Client: The target is the bacterial copper chaperone CopZ. The site crowds two cysteines and a histidine among acidic and basic side chains, with only small nonpolar patches between them. How does an antibody Fv fit such mixed chemistry?

The target sequence is: MKKIYHIEGMSCDHCVARVEKAMSEVPGVKKAKVNLKKANAKVKYDEQLVTDDDIIAKVTEAGYTATVD

The starting Fv is: VH: QVQLVQSGAEVKKPGSSVKVSCKASGGTFSNLEIGWVRQAPGQGLEWVGSVLIRADLTNYARKFQGRVTITADKSSNIAYMELTSLRFEDTAVYYCARIADLRELIGSDEDAFAMDVWGQGTTVTVSS VL: QSALTQPPSASGSPGQSVTISCTGTYNEDGRLDSVSWYQQHAGKVPKLMIFEDSNRPSGVPDRFSGSKSGNTASLTVSGLQAEDEADYYCSSFDISQTGYVFGGGTKLTVL

Co-folded model of the target and the binder:
Amino acid sequence: MKKIYHIEGMSCDHCVARVEKAMSEVPGVKKAKVNLKKANAKVKYDEQLVTDDDIIAKVTEAGYTATVD
Amino acid sequence: QVQLVQSGAEVKKPGSSVKVSCKASGGTFSNLEIGWVRQAPGQGLEWVGSVLIRADLTNYARKFQGRVTITADKSSNIAYMELTSLRFEDTAVYYCARIADLRELIGSDEDAFAMDVWGQGTTVTVSS
Amino acid sequence: QSALTQPPSASGSPGQSVTISCTGTYNEDGRLDSVSWYQQHAGKVPKLMIFEDSNRPSGVPDRFSGSKSGNTASLTVSGLQAEDEADYYCSSFDISQTGYVFGGGTKLTVL
Repeated sequence: MKKIYHIEGMSCDHCVARVEKAMSEVPGVKKAKVNLKKANAKVKYDEQLVTDDDIIAKVTEAGYTATVD
Repeated sequence: QVQLVQSGAEVKKPGSSVKVSCKASGGTFSNLEIGWVRQAPGQGLEWVGSVLIRADLTNYARKFQGRVTITADKSSNIAYMELTSLRFEDTAVYYCARIADLRELIGSDEDAFAMDVWGQGTTVTVSS
Repeated sequence: QSALTQPPSASGSPGQSVTISCTGTYNEDGRLDSVSWYQQHAGKVPKLMIFEDSNRPSGVPDRFSGSKSGNTASLTVSGLQAEDEADYYCSSFDISQTGYVFGGGTKLTVL
């Protein structure tokens, strides 16, 4: 499963690193790539192991807001 | 206001490990991001890694990947940096620092991260 | 993958201005991310002087100023005073290293 999330609150590469790490640590996420200029993240994951809410919650813990695009 | 107080100096043998503590006070610990920076004698500042405590997110400089573990204990308000397989070149002062978003100081909606509060440093000497 | 390059030393007489450069390279934009500057007196802990390229935290005199253009940041110390004698480090987040990097430091001597 691949999905794109809109990420609010990022303005620097430190922010990108936080969001990418947060998403990558959710069990079932295989890959996460953030694009700072587009304010989004492309995430590859196993939909049987992880939900959108799991990903969104981890991003919130990292200090940012994610919504499904 | 946040203050960071570090553990005392350590003398270690090559091949052993060291665990430096960084006790935070004067804020909400779970909201902190703590970075670790070292400085060998007569040398410049070198990034080691960090932890964003709320999310338990760690990042390590590639040079230290596999030898460093950074943790935080929310019940005691202490962050730790453990470095294993010590070598002579690991002799340094190890600092912890708060990585803070200072955007309010400039009235910005954009992130403004910097290391604004520093611990006093912990001298680690690796000697046979 | 950028290194931050600083001159190893700089000097000036009291009352003069000194500028310390910090140069890095990024693959995507060719621009240095947000730069911070740290002052370190001998035997002391580093102190934040400039953040987000040009902003001073509370308690830093306005004779310290920062700027950035392209891949080069600059710290300028005007009205140079004896207590400004210290080591100065630039720092920026390097996404390719997934962490902060520091310049090699500049020893500022007040003549």

Consultant: The structures and binding effects here are all model predictions, and experiments might show something different. H: and L: mark the binder's heavy and light chains, and target residues have no prefix. Numbering runs sequentially along each chain, not by an antibody scheme. Each variant is made from and compared with the working design, the best one so far.

Client: Does H:Leu52Glu + H:Leu57Gln + H:Ile99Leu + H:Phe113Gln leave binding better or worse?

Consultant: Far worse, by prediction. At the start, H:Leu52 rests against Arg18 and Ala62, H:Leu57 against Lys21, Ala22 and Glu25, and H:Phe113 against Cys12, His14 and Arg18, while H:Ile99 grazes His14. The variant cannot be placed reliably, so its contacts are unknown. Turning three nonpolar contact residues polar is a plausible cause.

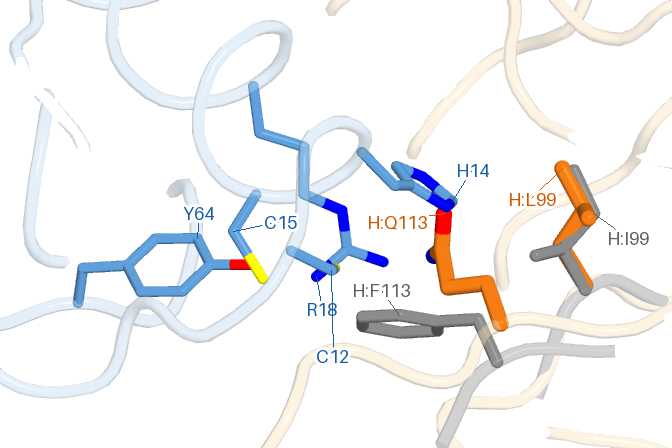
H:Phe113Gln and H:Ile99Leu are overlaid on the earlier pose near Cys12, His14 and Arg18, with old side chains gray, new ones orange and target residues blue. Dashes in these pictures mark polar contacts in a single prediction; the discussion ignores those that don't recur across predictions.

Client: How does H:Asp111Asn affect affinity?

Consultant: Predicted affinity increases greatly, and this becomes the working design. This CDR-H3 residue keeps its hydrogen bonds to Ser11 and its packing against Cys15, giving up only contact with Cys12. Since it gains no contact, charge is the likely explanation: a neutral amide costs less to shield from water beside the cysteines than a carboxylate does.

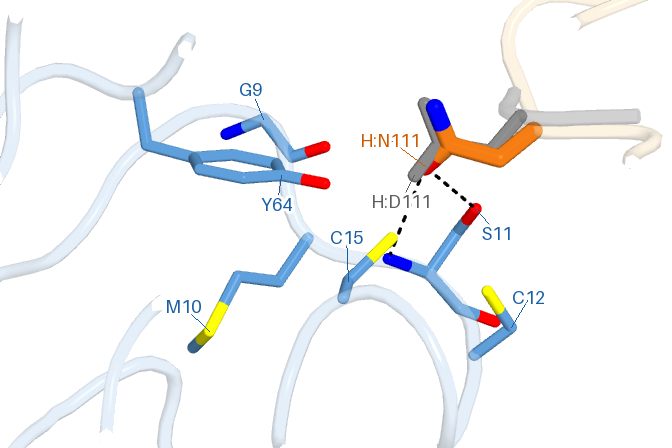
H:Asp111Asn is shown beside Ser11, Cys12 and Cys15.

Client: Does H:Ile99Tyr weaken or strengthen binding?

Consultant: It weakens predicted binding sharply. Tyrosine presses on His14, which isoleucine only brushes, and H:Phe113 gains contact with Cys15, but the H:Asn111 side chain loses its hydrogen bonds to Ser11. The larger ring may push CDR-H3 out of position.

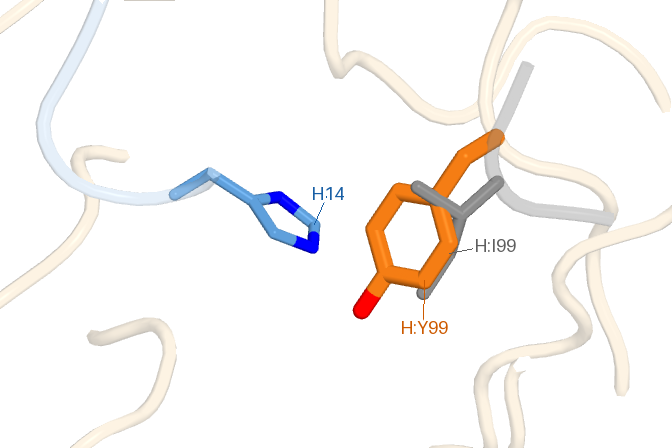
H:Ile99Tyr is shown beside His14.

Client: In which direction does H:Arg54Val + H:Leu57Pro + L:Asp33Trp + L:Tyr100Asn push binding?

Consultant: Steeply downward in the prediction, with no dependable bound structure. The mutations replace H:Arg54 against Glu61, H:Leu57 along the Lys21 helix, L:Asp33 beside Asp13, and L:Tyr100, which hydrogen bonds to His14. Proline could also distort CDR-H2, but no single mutation can be blamed.

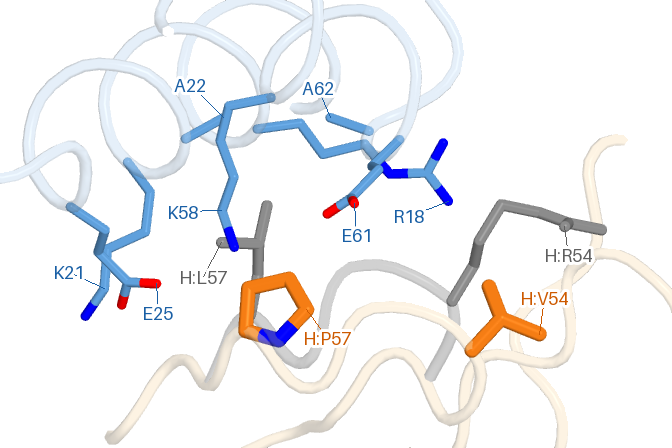
H:Leu57Pro and H:Arg54Val are overlaid on the earlier pose near Lys21, Ala22, Glu25 and Glu61.

Client: Is binding better or worse with H:Arg54Gln + H:Asp56Gln + H:Asn111Asp + L:Ile95Val?

Consultant: It is computed to be much worse. H:Gln54 keeps little of the Glu61 contact, and H:Gln56, like the aspartate, hardly reaches Glu25. The shorter L:Val95 holds Asp13 but loses Val16 and Ala17, and the L:Tyr100 hydrogen bond to His14 disappears. Restoring H:Asp111 undoes a large gain, so it probably contributes, even though the Ser11 bonds persist.

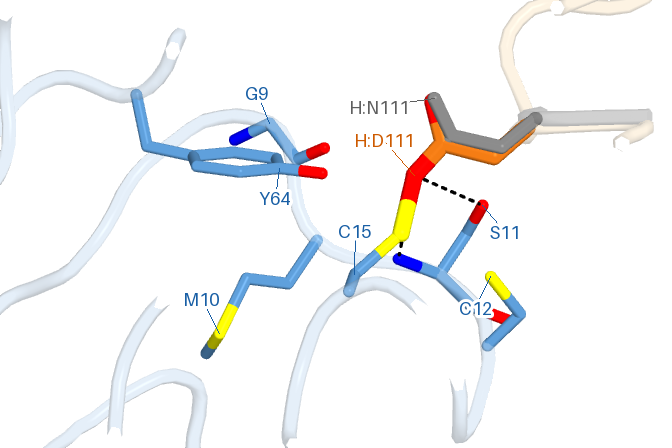
H:Asn111Asp is shown beside Ser11, Cys12 and Cys15.

Client: Evaluate the effect of L:Tyr100Gln on affinity.

Consultant: Modelled affinity decreases. The CDR-L3 tyrosine both lies against His14 and hydrogen bonds to it, whereas glutamine makes only glancing contact. An amide can form hydrogen bonds too, but here it apparently lacks the ring's reach and surface.

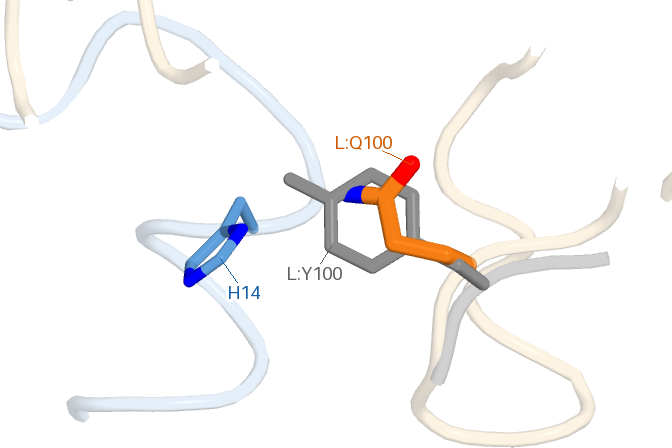
L:Tyr100Gln is shown beside His14.

Client: Does H:Asn59Gly strengthen binding or weaken it?

Consultant: Neither; predicted binding is about steady, and the working design stays. Both residues merely skim Lys21, so this CDR-H2 side chain seems to contribute little. L:Ile95 loses its Ala17 contact without evident cost.

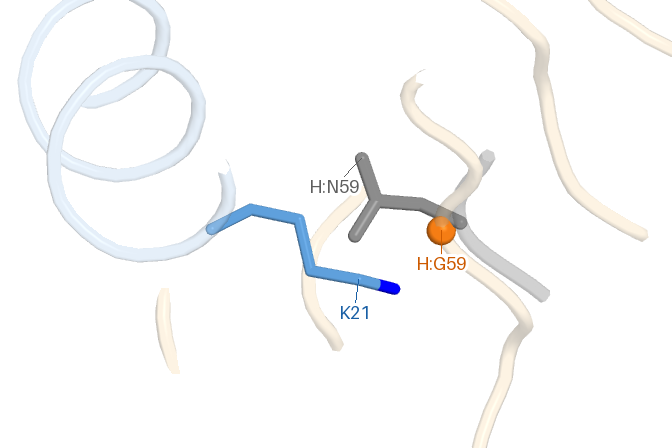
H:Asn59Gly is shown beside Lys21.

Client: Which way does H:Leu52Pro + H:Arg54Ala + H:Glu110Arg + H:Phe113Val move binding?

Consultant: Far downward, by prediction, and the complex is too uncertain to read. The original residues cover Arg18 and Ala62, Glu61, Ser11, and the patch around His14, respectively. Lost packing, a backbone constrained by proline and a reversed charge could each play a part.

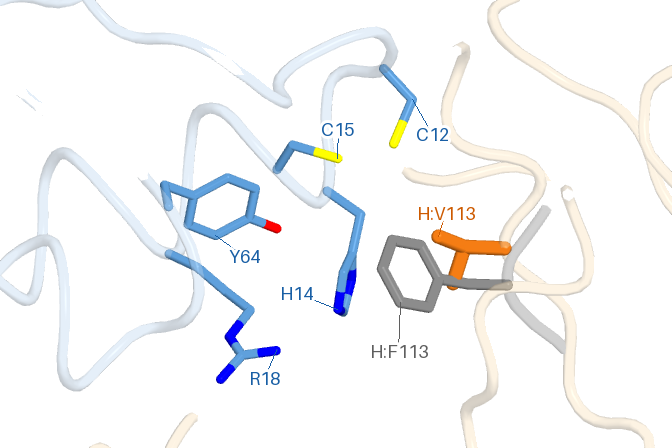
H:Phe113Val is shown with Cys12, His14 and Arg18.

Client: Tell me whether H:Glu33Gly makes binding better or worse.

Consultant: Much worse in the model. This CDR-H1 glutamate hydrogen bonds to His14 and forms a salt bridge with Arg18. Glycine has no side chain for either job, and this mutation alone leaves no trustworthy docking, which suggests that the glutamate is an anchor.

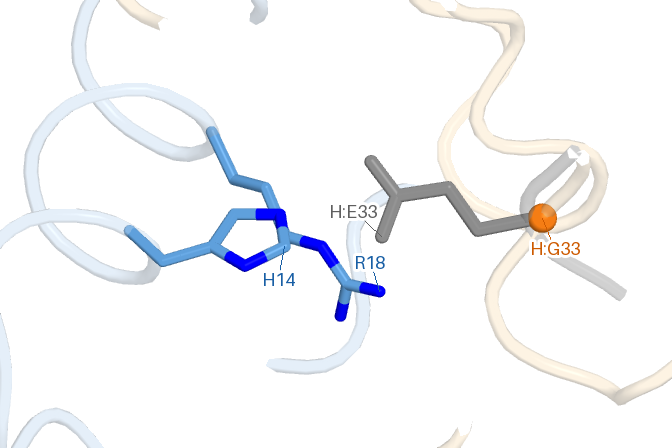
H:Glu33Gly is overlaid on the earlier pose near His14 and Arg18.

Client: What does H:Leu52Glu alone do to affinity?

Consultant: Expected affinity decreases. An acid near Arg18 sounds attractive, but the glutamate only packs against it, with no salt bridge, and loses Ala62. New contacts from H:Ala55 to Ala62 and from H:Leu57 to Arg18 do not compensate. The position probably prefers a nonpolar surface.

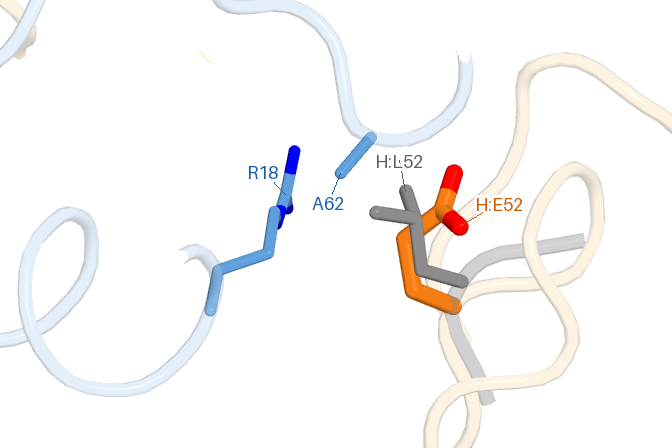
H:Leu52Glu is shown with Arg18 and Ala62.

Client: Does H:Leu52Phe weaken or strengthen binding?

Consultant: It strengthens predicted binding and joins the working design. Phenylalanine touches the same Arg18 and Ala62, and the gain comes despite loss of the L:Tyr100 hydrogen bond to His14. The contacts alone don't explain it, though a broad, flat ring may fill that space more snugly.

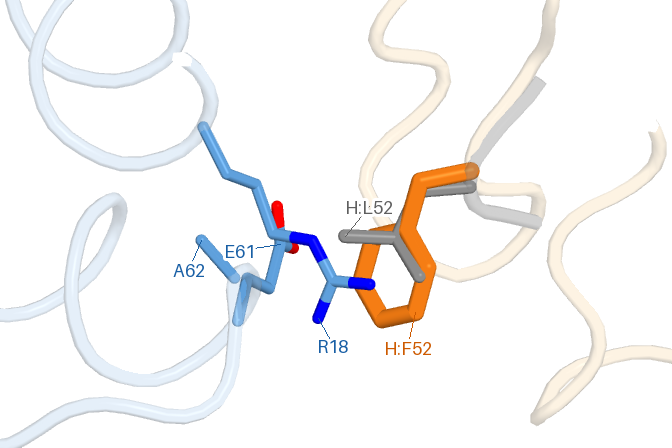
H:Leu52Phe is shown with Arg18, Glu61 and Ala62.

Client: In which direction does H:Asn111His + L:Asp29Tyr + L:Asp33Ser + L:Ile95Leu push binding?

Consultant: Upward in the prediction, so all four are carried forward. H:His111 keeps the Cys15 contact and its own backbone's bond to Ser11, while trading side-chain bonds to Ser11 for one to the Gly9 backbone. L:Asp33 bonds to the backbone of Asp13 but puts two negative charges close together; L:Ser33 hydrogen bonds to Asp13 without that repulsion. L:Leu95 covers Asp13, Val16 and Ala17 as isoleucine does, and neither L:Asp29 nor L:Tyr29 makes lasting contact. Charge relief is a reasonable guess, but the contributions cannot be separated.

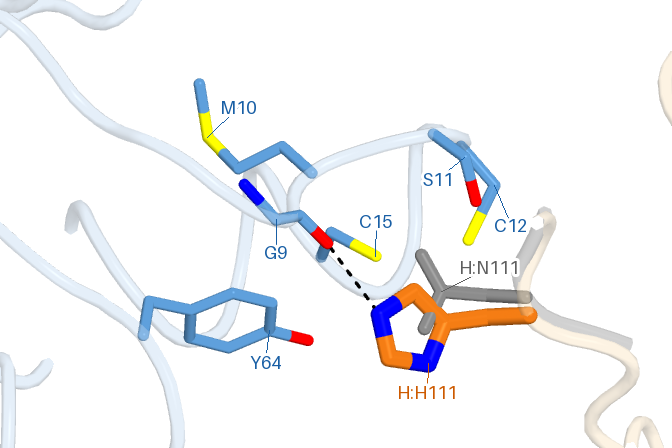
H:Asn111His is shown with Gly9, Ser11 and Cys15.

Client: Does the Fv bind better or worse with H:Ala55Tyr?

Consultant: Far worse, as modelled. Alanine sits against Glu61, with its backbone hydrogen bonded to Lys58. Tyrosine loses that bond, contacts Ala62 and bonds to the Glu61 backbone, while H:Phe52 and H:Arg54 lose those very contacts. It seems to displace its CDR-H2 neighbours, and gains from H:Phe113 to Arg18 and L:Tyr100 to His14 do not make up for it.

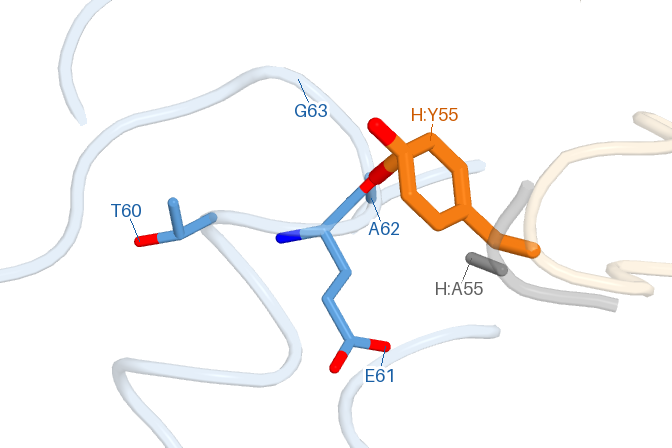
H:Ala55Tyr is shown with Glu61 and Ala62.

Client: How does affinity respond to H:Phe52Leu + H:Arg54Tyr + H:Asn59Gly + H:Ile99Thr?

Consultant: Computed affinity decreases. Leucine here reaches Arg18 but not Ala62, and H:Tyr54 loses the arginine's bond to the Glu61 backbone. H:Gly59 gives up a faint touch on Lys21, H:Thr99 stays marginal to His14, and H:Phe113 picks up Arg18. The first two mutations look the likelier causes, though neither is isolated here.

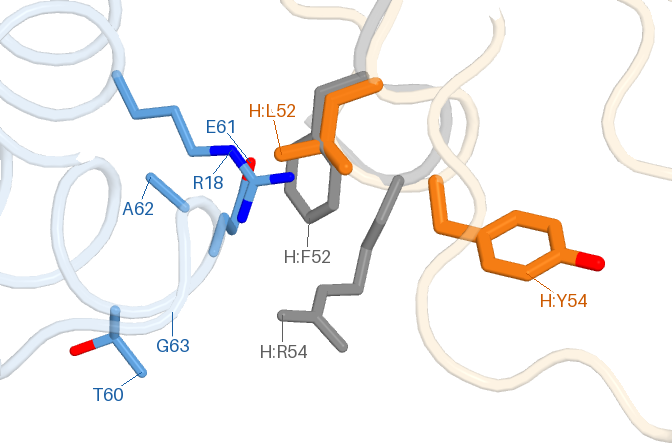
H:Phe52Leu and H:Arg54Tyr are shown with Arg18, Glu61 and Ala62.

Client: Is binding weakened or strengthened by H:Thr58Ile?

Consultant: Neither; it is predicted to stay about level, so threonine remains. The hydrogen bond to Lys21 comes from this residue's backbone and survives the swap, which probably explains the tolerance. L:Leu95 slips off Asp13 with no clear penalty.

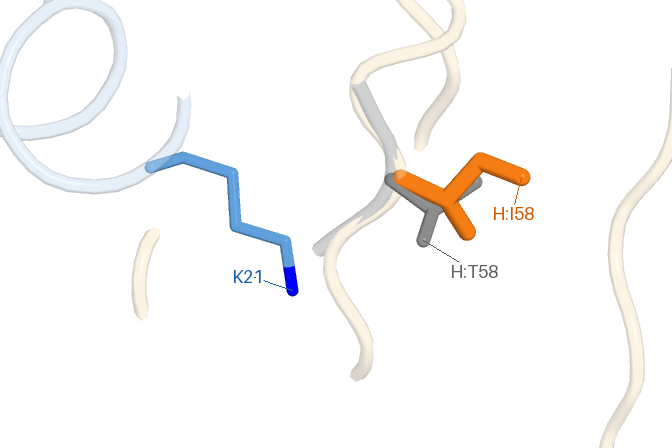
H:Thr58Ile is shown beside Lys21.

Client: Where does H:Phe52Ile send binding?

Consultant: Sharply downward in the model. Isoleucine keeps Arg18 but loses Ala62, while H:Phe113 gains contact with Arg18. Being nonpolar is apparently not enough, and a side chain that branches next to the backbone may be the wrong shape to span both partners.

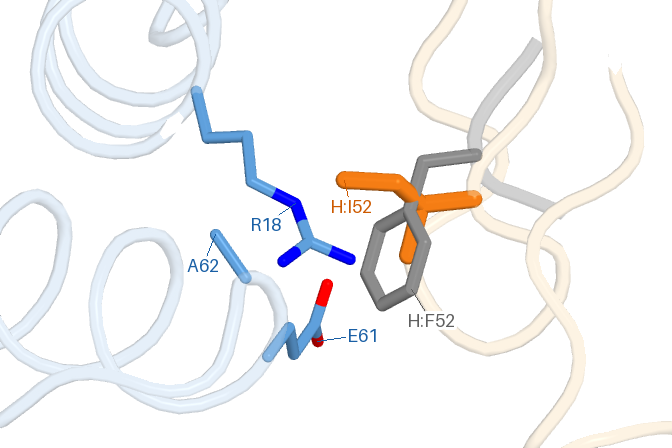
H:Phe52Ile is shown with Arg18, Glu61 and Ala62.

Client: Does H:Glu33Trp leave binding better or worse?

Consultant: Far worse, by prediction, with no credible bound arrangement. Tryptophan cannot reproduce the carboxylate's pairing with His14 and Arg18. Since tiny glycine and bulky tryptophan both fare so badly, losing that polar link is the likely common cause.

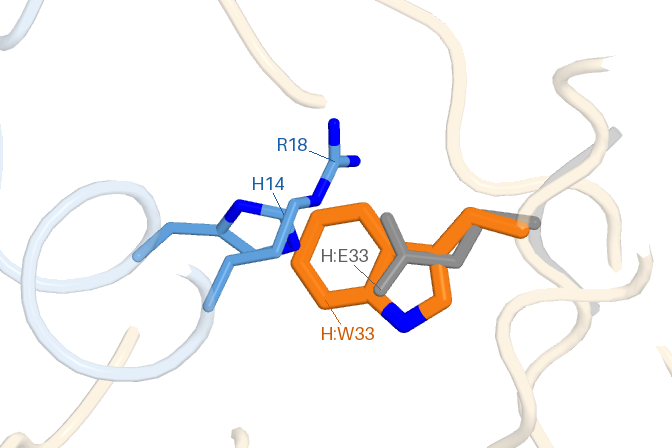
H:Glu33Trp is overlaid on the earlier pose near His14 and Arg18.

Client: Evaluate the effect of H:Phe52Val on affinity.

Consultant: Predicted affinity decreases. Valine touches Arg18 but falls short of Ala62, and H:Arg54 loses its bond to the Glu61 backbone. Meanwhile, H:Phe113 gains Arg18 and L:Tyr100 regains its His14 bond. That bond might soften the loss, but the contacts don't settle why valine suffers less than isoleucine.

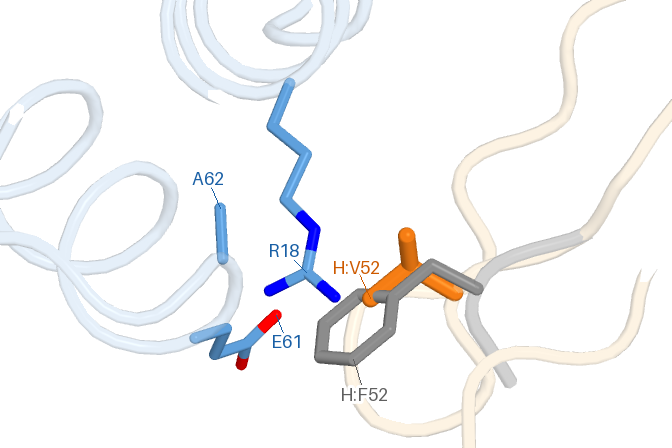
H:Phe52Val is shown with Arg18, Glu61 and Ala62.

Client: Which design is best overall?

Consultant: The one carrying H:Leu52Phe + H:Asp111His + L:Asp29Tyr + L:Asp33Ser + L:Ile95Leu, which is predicted to bind far better than the start.

Its sequence is: VH: QVQLVQSGAEVKKPGSSVKVSCKASGGTFSNLEIGWVRQAPGQGLEWVGSVFIRADLTNYARKFQGRVTITADKSSNIAYMELTSLRFEDTAVYYCARIADLRELIGSDEHAFAMDVWGQGTTVTVSS VL: QSALTQPPSASGSPGQSVTISCTGTYNEYGRLSSVSWYQQHAGKVPKLMIFEDSNRPSGVPDRFSGSKSGNTASLTVSGLQAEDEADYYCSSFDLSQTGYVFGGGTKLTVL

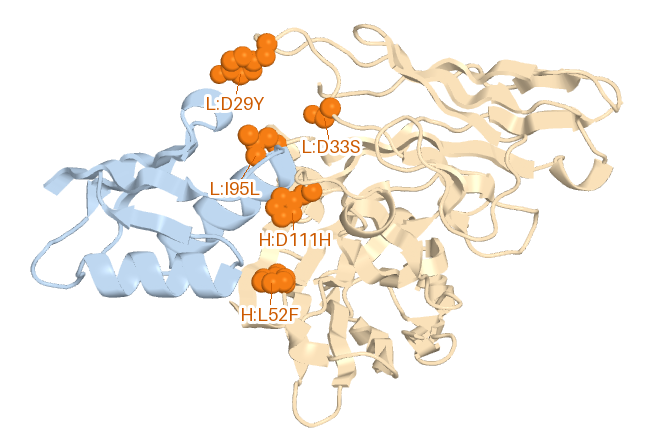
The whole final complex is shown with the target pale blue, the binder pale orange and side chains that differ from the start as orange spheres.

Client: So what does this target want from a binder?

Consultant: The predictions favor an acid where it has a partner, with H:Glu33 engaging His14 and Arg18. Beside the cysteine loop they favor a neutral hydrogen-bonding residue: the evidence is clearest for H:Asn111, while H:His111 succeeds as part of a group. That same group places uncharged L:Ser33 beside Asp13.

For packing, they favor aromatic H:Phe52 spanning Arg18 and Ala62, with small H:Ala55 nearby and H:Arg54 reaching Glu61. L:Tyr100 is preferred over glutamine against His14. The best design also has the rings of H:Phe113 and L:Phe93 around that histidine, and H:Leu57 and L:Leu95 along its helix, although none of those four is tested alone. H:Thr58 and H:Asn59 tolerate the replacements tried.

The predictions argue against replacing H:Glu33, returning an acid to the cysteine loop, or exchanging H:Phe52 for a charged or beta-branched residue. They also disfavor tyrosine in place of H:Ala55 or H:Ile99, where new contacts come with the loss of existing hydrogen bonds.